Designing a minibinder for a Brachyspira DUF1599 protein

The target was a DUF1599 domain-containing protein from Brachyspira, possibly just one domain of it.

Target sequence: MNTMNKEEQIKEWFNSLYEDFYIADITDIECLKSNIRSFKTNLKKQYKDFMAHNLKDLFMRSIGFLITKYKKDEYLILKQLETLLIKKNKDYNNSFDRTVDEYGYVVIAIRLEDKINRLNNLIKNNNEVKDESIEDTLLDIAGYSVLSLIYLENKELSND

Starting binder, 87 residues: MRIDPRSKSLDARLKSGKVVYFAFVVNKGLAQVQVEPLDDPADIAEVERILREAGGPGVEYDDPPEFENDPDDDDSVFNAVEAAVRR

The predicted pose of the binder on its target:
Amino acid sequence: MNTMNKEEQIKEWFNSLYEDFYIADITDIECLKSNIRSFKTNLKKQYKDFMAHNLKDLFMRSIGFLITKYKKDEYLILKQLETLLIKKNKDYNNSFDRTVDEYGYVVIAIRLEDKINRLNNLIKNNNEVKDESIEDTLLDIAGYSVLSLIYLENKELSND
Amino acid sequence: MRIDPRSKSLDARLKSGKVVYFAFVVNKGLAQVQVEPLDDPADIAEVERILREAGGPGVEYDDPPEFENDPDDDDSVFNAVEAAVRR
């Protein structure tokens, strides 16, 4: 039984990251595209262990992209993401969970793929786009991945 | 949720230029190895070679094959696949 509210779940997720946390060093958008293709197939087959694996990798690759390409400090970017997720959860009254409850896991695939496609377009148009837009998109991918992992864990515990 | 170091992934650039993703889910010394569905026969043959060289029974997406890690090395399957990818 999960007795934590959503804010507590977000904090615990970040506090329980492995001590020797490994962030994949990724600079190739094709890896994110492959990962989302795998997630969509696993979603169709309902292979939840592989879905969770895909989401963990999407998180790691997005943060890795921020660290290596956009020179973000690992500790600070993870703290920034945690803070952002807590704030958005309060502002939107946990709208992520309610949307997935209503429409199913496909919402996760749609949101993440839309963000990956936006990222691809922003990178291709490199002279017209501020780094802030690319960084925000990467944070969104990482954030949706974390919320999706927490959602999957909650559904496993609650047997919904 | 913790990121488990025994749950790994590997990106491989196939000879066609396609980047594919191998997922490894380890459970009690067994590694389930999954790769995304492929439709190009050359890509399929290359992935099948990689898995066969790593000692696996072949490729099956719907029932991802289980490979036994060495008793003292939870990464031995991952390392074998990585080595085969580099050939």

The site was largely helical, with the target's Phe50 and His53 among charged neighbors such as Arg37, Asp57 and Arg61. The binder met it with three strands and several loops. All structures and binding effects here were computed, and none is an experimental finding. Each mutant was compared with the reference, meaning the best design so far.

Given M1R+K8E+Y21L+F24Q, the binder was predicted to bind far worse, and no reliable pose emerged. In the starting design, binder Tyr21 had hydrogen-bonded to the target's Ser34, Asn35, His53, Asn54 and Asp57. Leucine has no side-chain hydroxyl, but with a charge reversal and two other substitutions alongside it, no single cause could be identified.

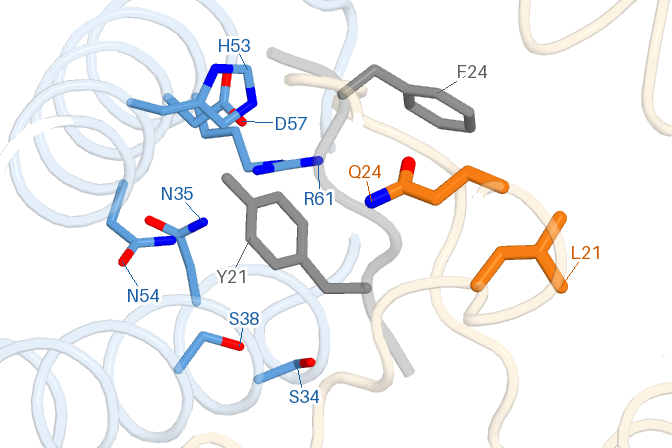
Y21L and F24Q overlaid on the earlier pose near target Asn35, His53 and Asp57, with old side chains gray, new ones orange and target residues blue. Each close-up shows one of several predicted models, with close polar atoms joined by dashes; a bond that most other predictions lack is treated as absent in the text.

Between the reference and V19R, the better predicted binder was the mutant, which became the reference. Val19, on the binder's second strand, had packed against target Glu30 and made a backbone hydrogen bond to Arg37, whereas arginine only grazed Glu30 and Cys31. Elsewhere, binder Ser7 gained a backbone hydrogen bond to target Lys56, and binder Lys18 no longer lay near target Arg37. Relief of that repulsion may have helped, as may a positive charge near the acidic Glu30.

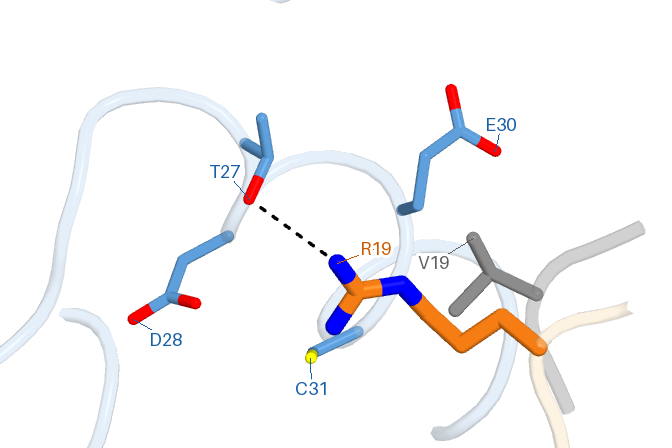
V19R beside target Asp28, Glu30 and Cys31.

The model suggested that S9I greatly loosened binding. Ser9, on the binder's first strand, had hydrogen-bonded to target His53 and Asp57, and with isoleucine no dependable pose was found. This polar spot probably needed the small hydroxyl side chain.

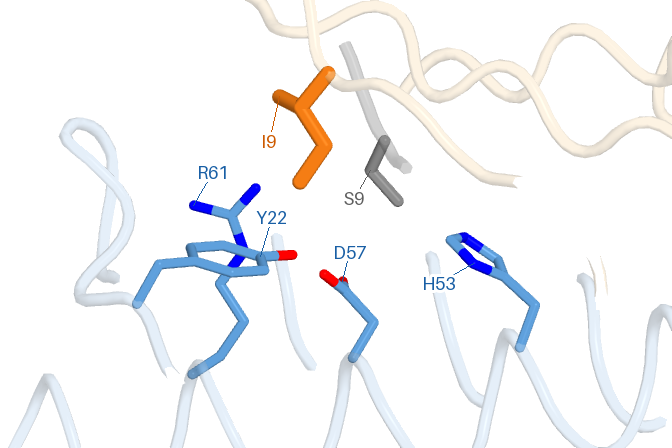
S9I with target Tyr22, His53, Asp57 and Arg61.

Against the reference, S9Q+R19N+Q34R+D63F was predicted to bind worse, and the pose shifted. Binder Gln9 lacked serine's hydrogen bonds, and Asn19 had no lasting contact. On the third strand, Gln34 had engaged target Asn42 and Phe50, while Arg34 paired with Asp57 but lay near the like-charged Arg61. Binder Phe63 packed on target Ser34 and Arg37. The new contacts apparently did not make up for the old.

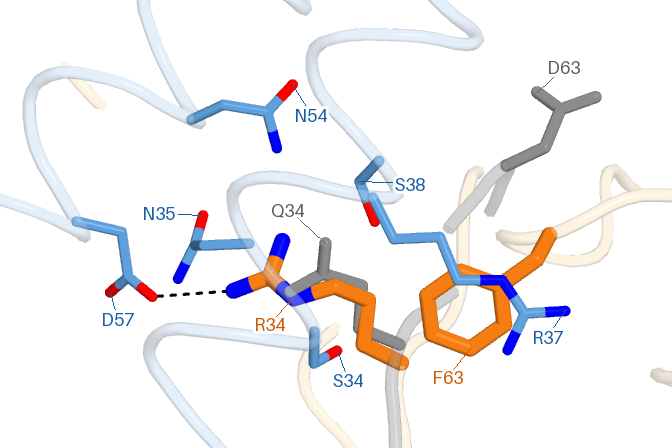
Q34R and D63F near target Ser34, Arg37 and Asp57, with the old binder overlaid on the new pose.

M1Y+R2Q+Q32G was a loss for predicted binding. At the binder's N-terminus, Tyr1 gained packing on target Glu153, and Gln2 gave up only faint contacts. Binder Gln32 had rested on target Phe50, which glycine scarcely reached. Uncovering that ring was a plausible cost, though it was not tested alone.

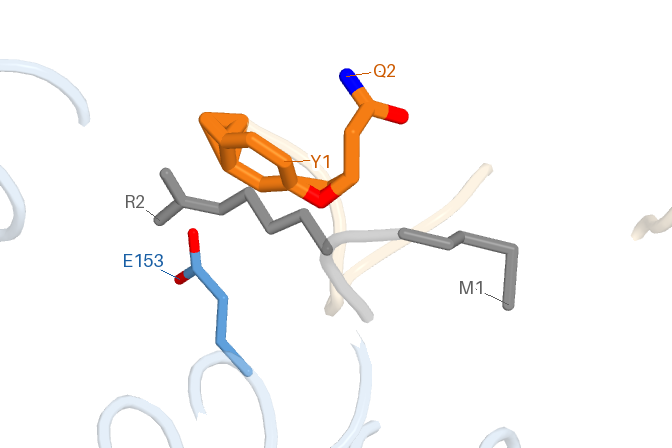
M1Y and R2Q near target Glu153, with the old binder overlaid on the new pose.

Given Q34M, the binder was expected to bind about as before, and the reference stayed. Methionine gave up the hydrogen bond to target Asn42, kept the packing on Phe50 and added Tyr47. Nonpolar contact with the aromatic rings seemed an even trade for the polar bond.

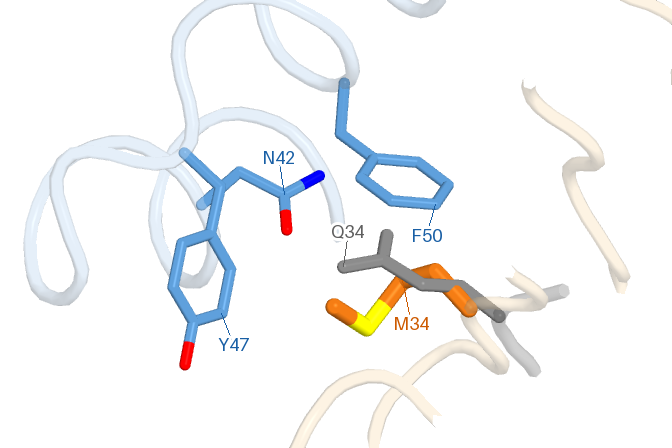
Q34M among target Asn42, Tyr47 and Phe50.

Of the reference and R2I+I3V+N27H, neither was the clearly better predicted binder, so the reference was kept. Binder Ile2 gained packing on target Trp13, but Val3 lost isoleucine's contacts with Leu152, Glu153 and Glu156. Binder His27 preserved asparagine's hydrogen bond to target Asp49 and also packed against it. Gains and losses may have canceled.

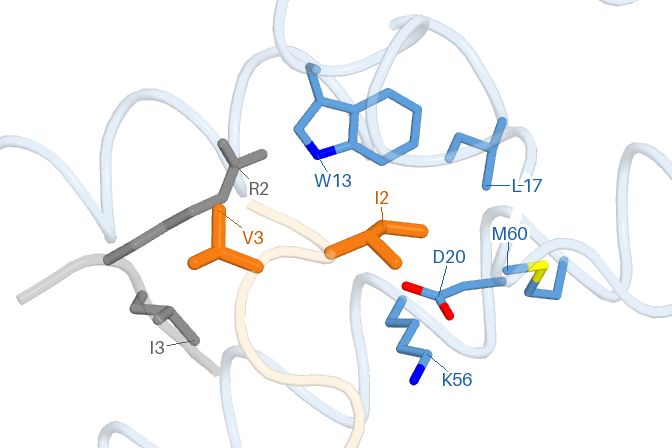
R2I and I3V near target Trp13, Leu17 and Lys56, with the old binder overlaid on the new pose.

The modeled complex indicated that V25Y weakened binding. On the binder's second strand, tyrosine packed against target Asp49 and Phe50 just as valine had, so the larger ring found no new partner. Binder Lys18 also came close to target Arg37 again. That repulsion or a poorer fit might have been responsible, but the contacts did not settle it.

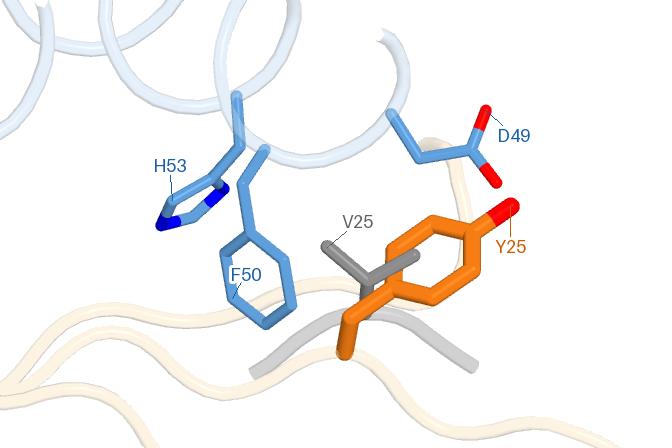
V25Y against target Asp49, Phe50 and His53.

Versus the reference, S9V+R19I+E36L was computed to bind far worse, with no trustworthy pose. It removed the binder's Ser9 hydroxyl, Arg19 charge and the loop residue Glu36, which had hydrogen-bonded to target Ser34 and formed a salt bridge with Arg37. Judging by S9I, the branched nonpolar residue at position 9 could have been enough.

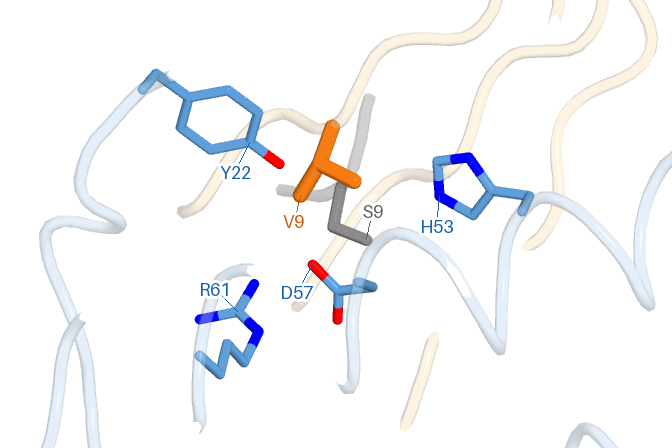
S9V with target Tyr22, His53, Asp57 and Arg61.

Y21M was a gain for predicted binding and became the reference. By this stage binder Tyr21 had lost its original hydrogen bonds and simply packed on target Cys31 and Ser34. Methionine packed on Ser34 and Asn35 instead. A flexible chain may have fitted more easily than a rigid ring with an unused hydroxyl.

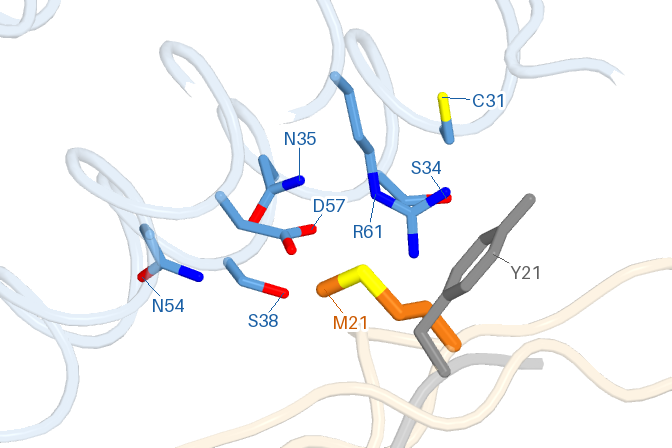
Y21M near target Cys31, Ser34 and Asn35.

With I3G+D4L+R6K+P64V, the binder was expected to bind better, and this mutant became the reference. Binder Gly3 lost isoleucine's packing on target Ala52, Leu152, Glu153 and Glu156, but Leu4 took over the two glutamates, where Asp4 had only brushed Lys56. Leucine plausibly suited the carbon stems of those side chains while removing a negative charge from their vicinity. Binder Met1 now packed on target Trp13, though Met21 lost its packing. Binder Lys6 made no stable contact, and Val64 covered target Tyr47 and Phe50 as proline had. No substitution could be credited individually.

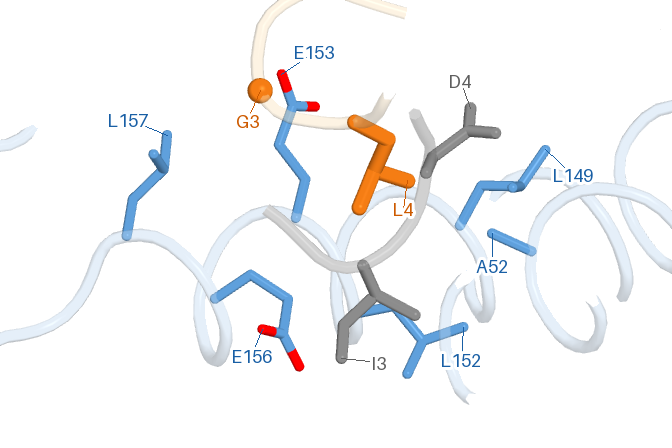
I3G and D4L near target Ala52, Leu152, Glu153 and Glu156, with the old binder overlaid on the new pose.

Between the reference and N27R+P37E+D75N, the prediction favored the mutant, which was carried forward. At the binder's position 27, a hydrogen bond to target Asp49 became a salt bridge, and binder Ala23 gained packing on target His53. Binder positions 37 and 75 had no steady contact before or after. The charge pair was therefore the likeliest explanation, although it was not isolated.

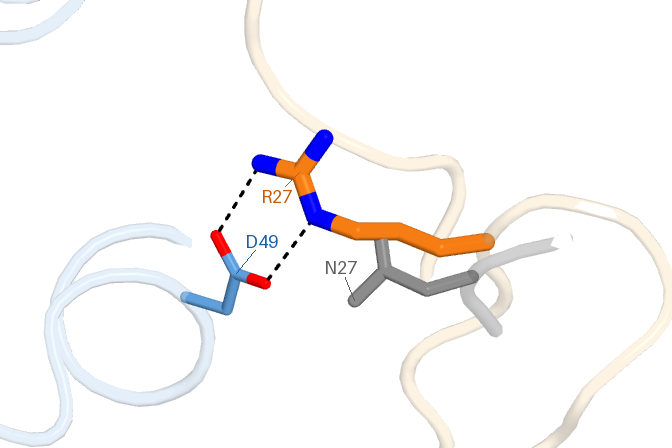
N27R beside target Asp49.

The model suggested that R2L+L4F+V33L+E36T loosened binding. Binder Phe4 kept leucine's contacts with target Ala52, Leu152 and Glu153 and added Asp49, while positions 2 and 33 stayed marginal. The clearest loss was at binder position 36, where the short, neutral threonine lacked both the hydrogen bond to target Ser34 and the salt bridge to Arg37.

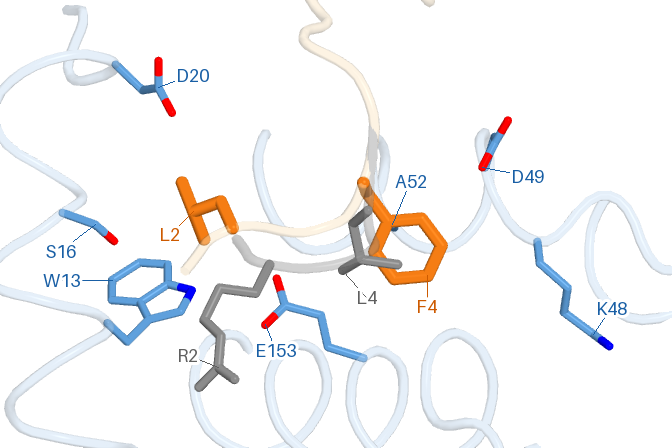
L4F and R2L near target Trp13, Asp49, Ala52 and Glu153.

Relative to the reference, P5G+V25I+R27L+E36L was predicted to bind worse. Binder Gly5 lost proline's packing on target Asp49, and Leu27 lost the salt bridge to it, while Ile25 kept valine's partners. Binder Leu36 packed on target Ser38 and Thr41, and its neighbor Glu37 took over the bonds to Ser34 and Arg37. Since those bonds were replaced, the losses around Asp49 seemed the more likely cause.

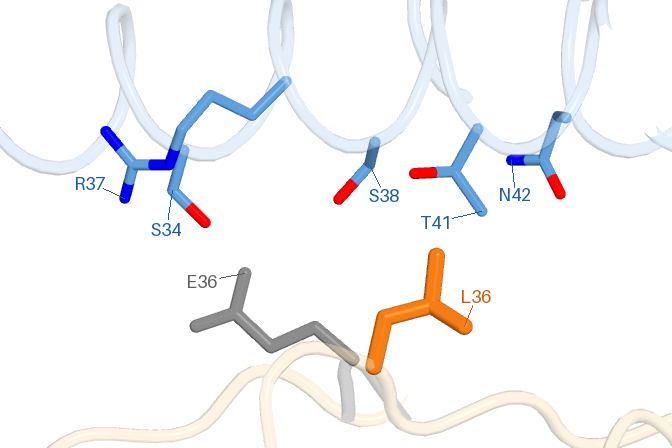
E36L near target Ser34, Arg37, Ser38 and Thr41.

P5D+D11N+A23V was a large loss for predicted binding, and the pose moved. Binder Asp5 no longer packed on target Asp49, which shared its charge. Binder Asn11 lost aspartate's salt bridge to target Arg61 and its packing on Ile26. Binder Val23 still touched target Phe50 and His53, but its extra bulk may have displaced the strand. The N-terminal loop also lost its packing on target Trp13 and Glu153.

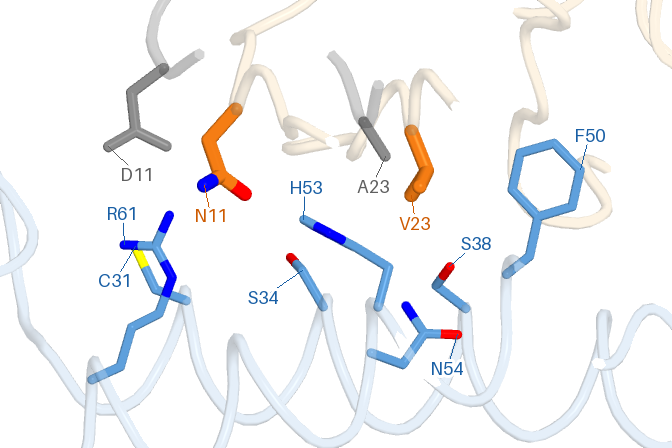
A23V and D11N near target Phe50, His53 and Arg61.

The best design overall carried I3G+D4L+R6K+V19R+Y21M+N27R+P37E+P64V+D75N. It was predicted to bind far better than the start, with a confidently modeled interface.

Final binder: MRGLPKSKSLDARLKSGKRVMFAFVVRKGLAQVQVEELDDPADIAEVERILREAGGPGVEYDDVPEFENDPDDDNSVFNAVEAAVRR

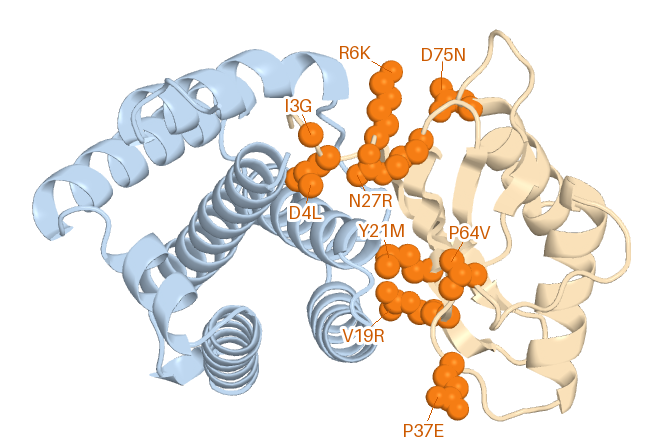
The whole final complex, with the target pale blue, the binder pale orange and side chains that differ from the start as orange spheres.

The predictions favored covering target Phe50 with modest side chains: the binder's Ala23, Val25, Gln32 and Val64, plus glutamine or methionine at 34. They favored serine at binder position 9 for target His53 and Asp57, supported by Ser7 against His53 and Lys56, and methionine over tyrosine at 21. In the N-terminal loop, the preferred design set Met1 on target Trp13, Leu4 on Ala52, Leu152 and Glu153, and Pro5 on Asp49.

Around this center, the predictions favored complementary charges, with binder Asp11 paired to target Arg61, Arg19 to Asp28, Arg27 to Asp49 and Glu36 to Arg37. Of these, only Arg19 was tested alone. The clearest things to avoid were a branched nonpolar residue at binder position 9 and a large ring at 25. On the weaker evidence of combined substitutions, the predictions also argued against neutralizing the paired charges, uncovering target Phe50, or placing like charges beside target Arg37, Asp49 or Arg61.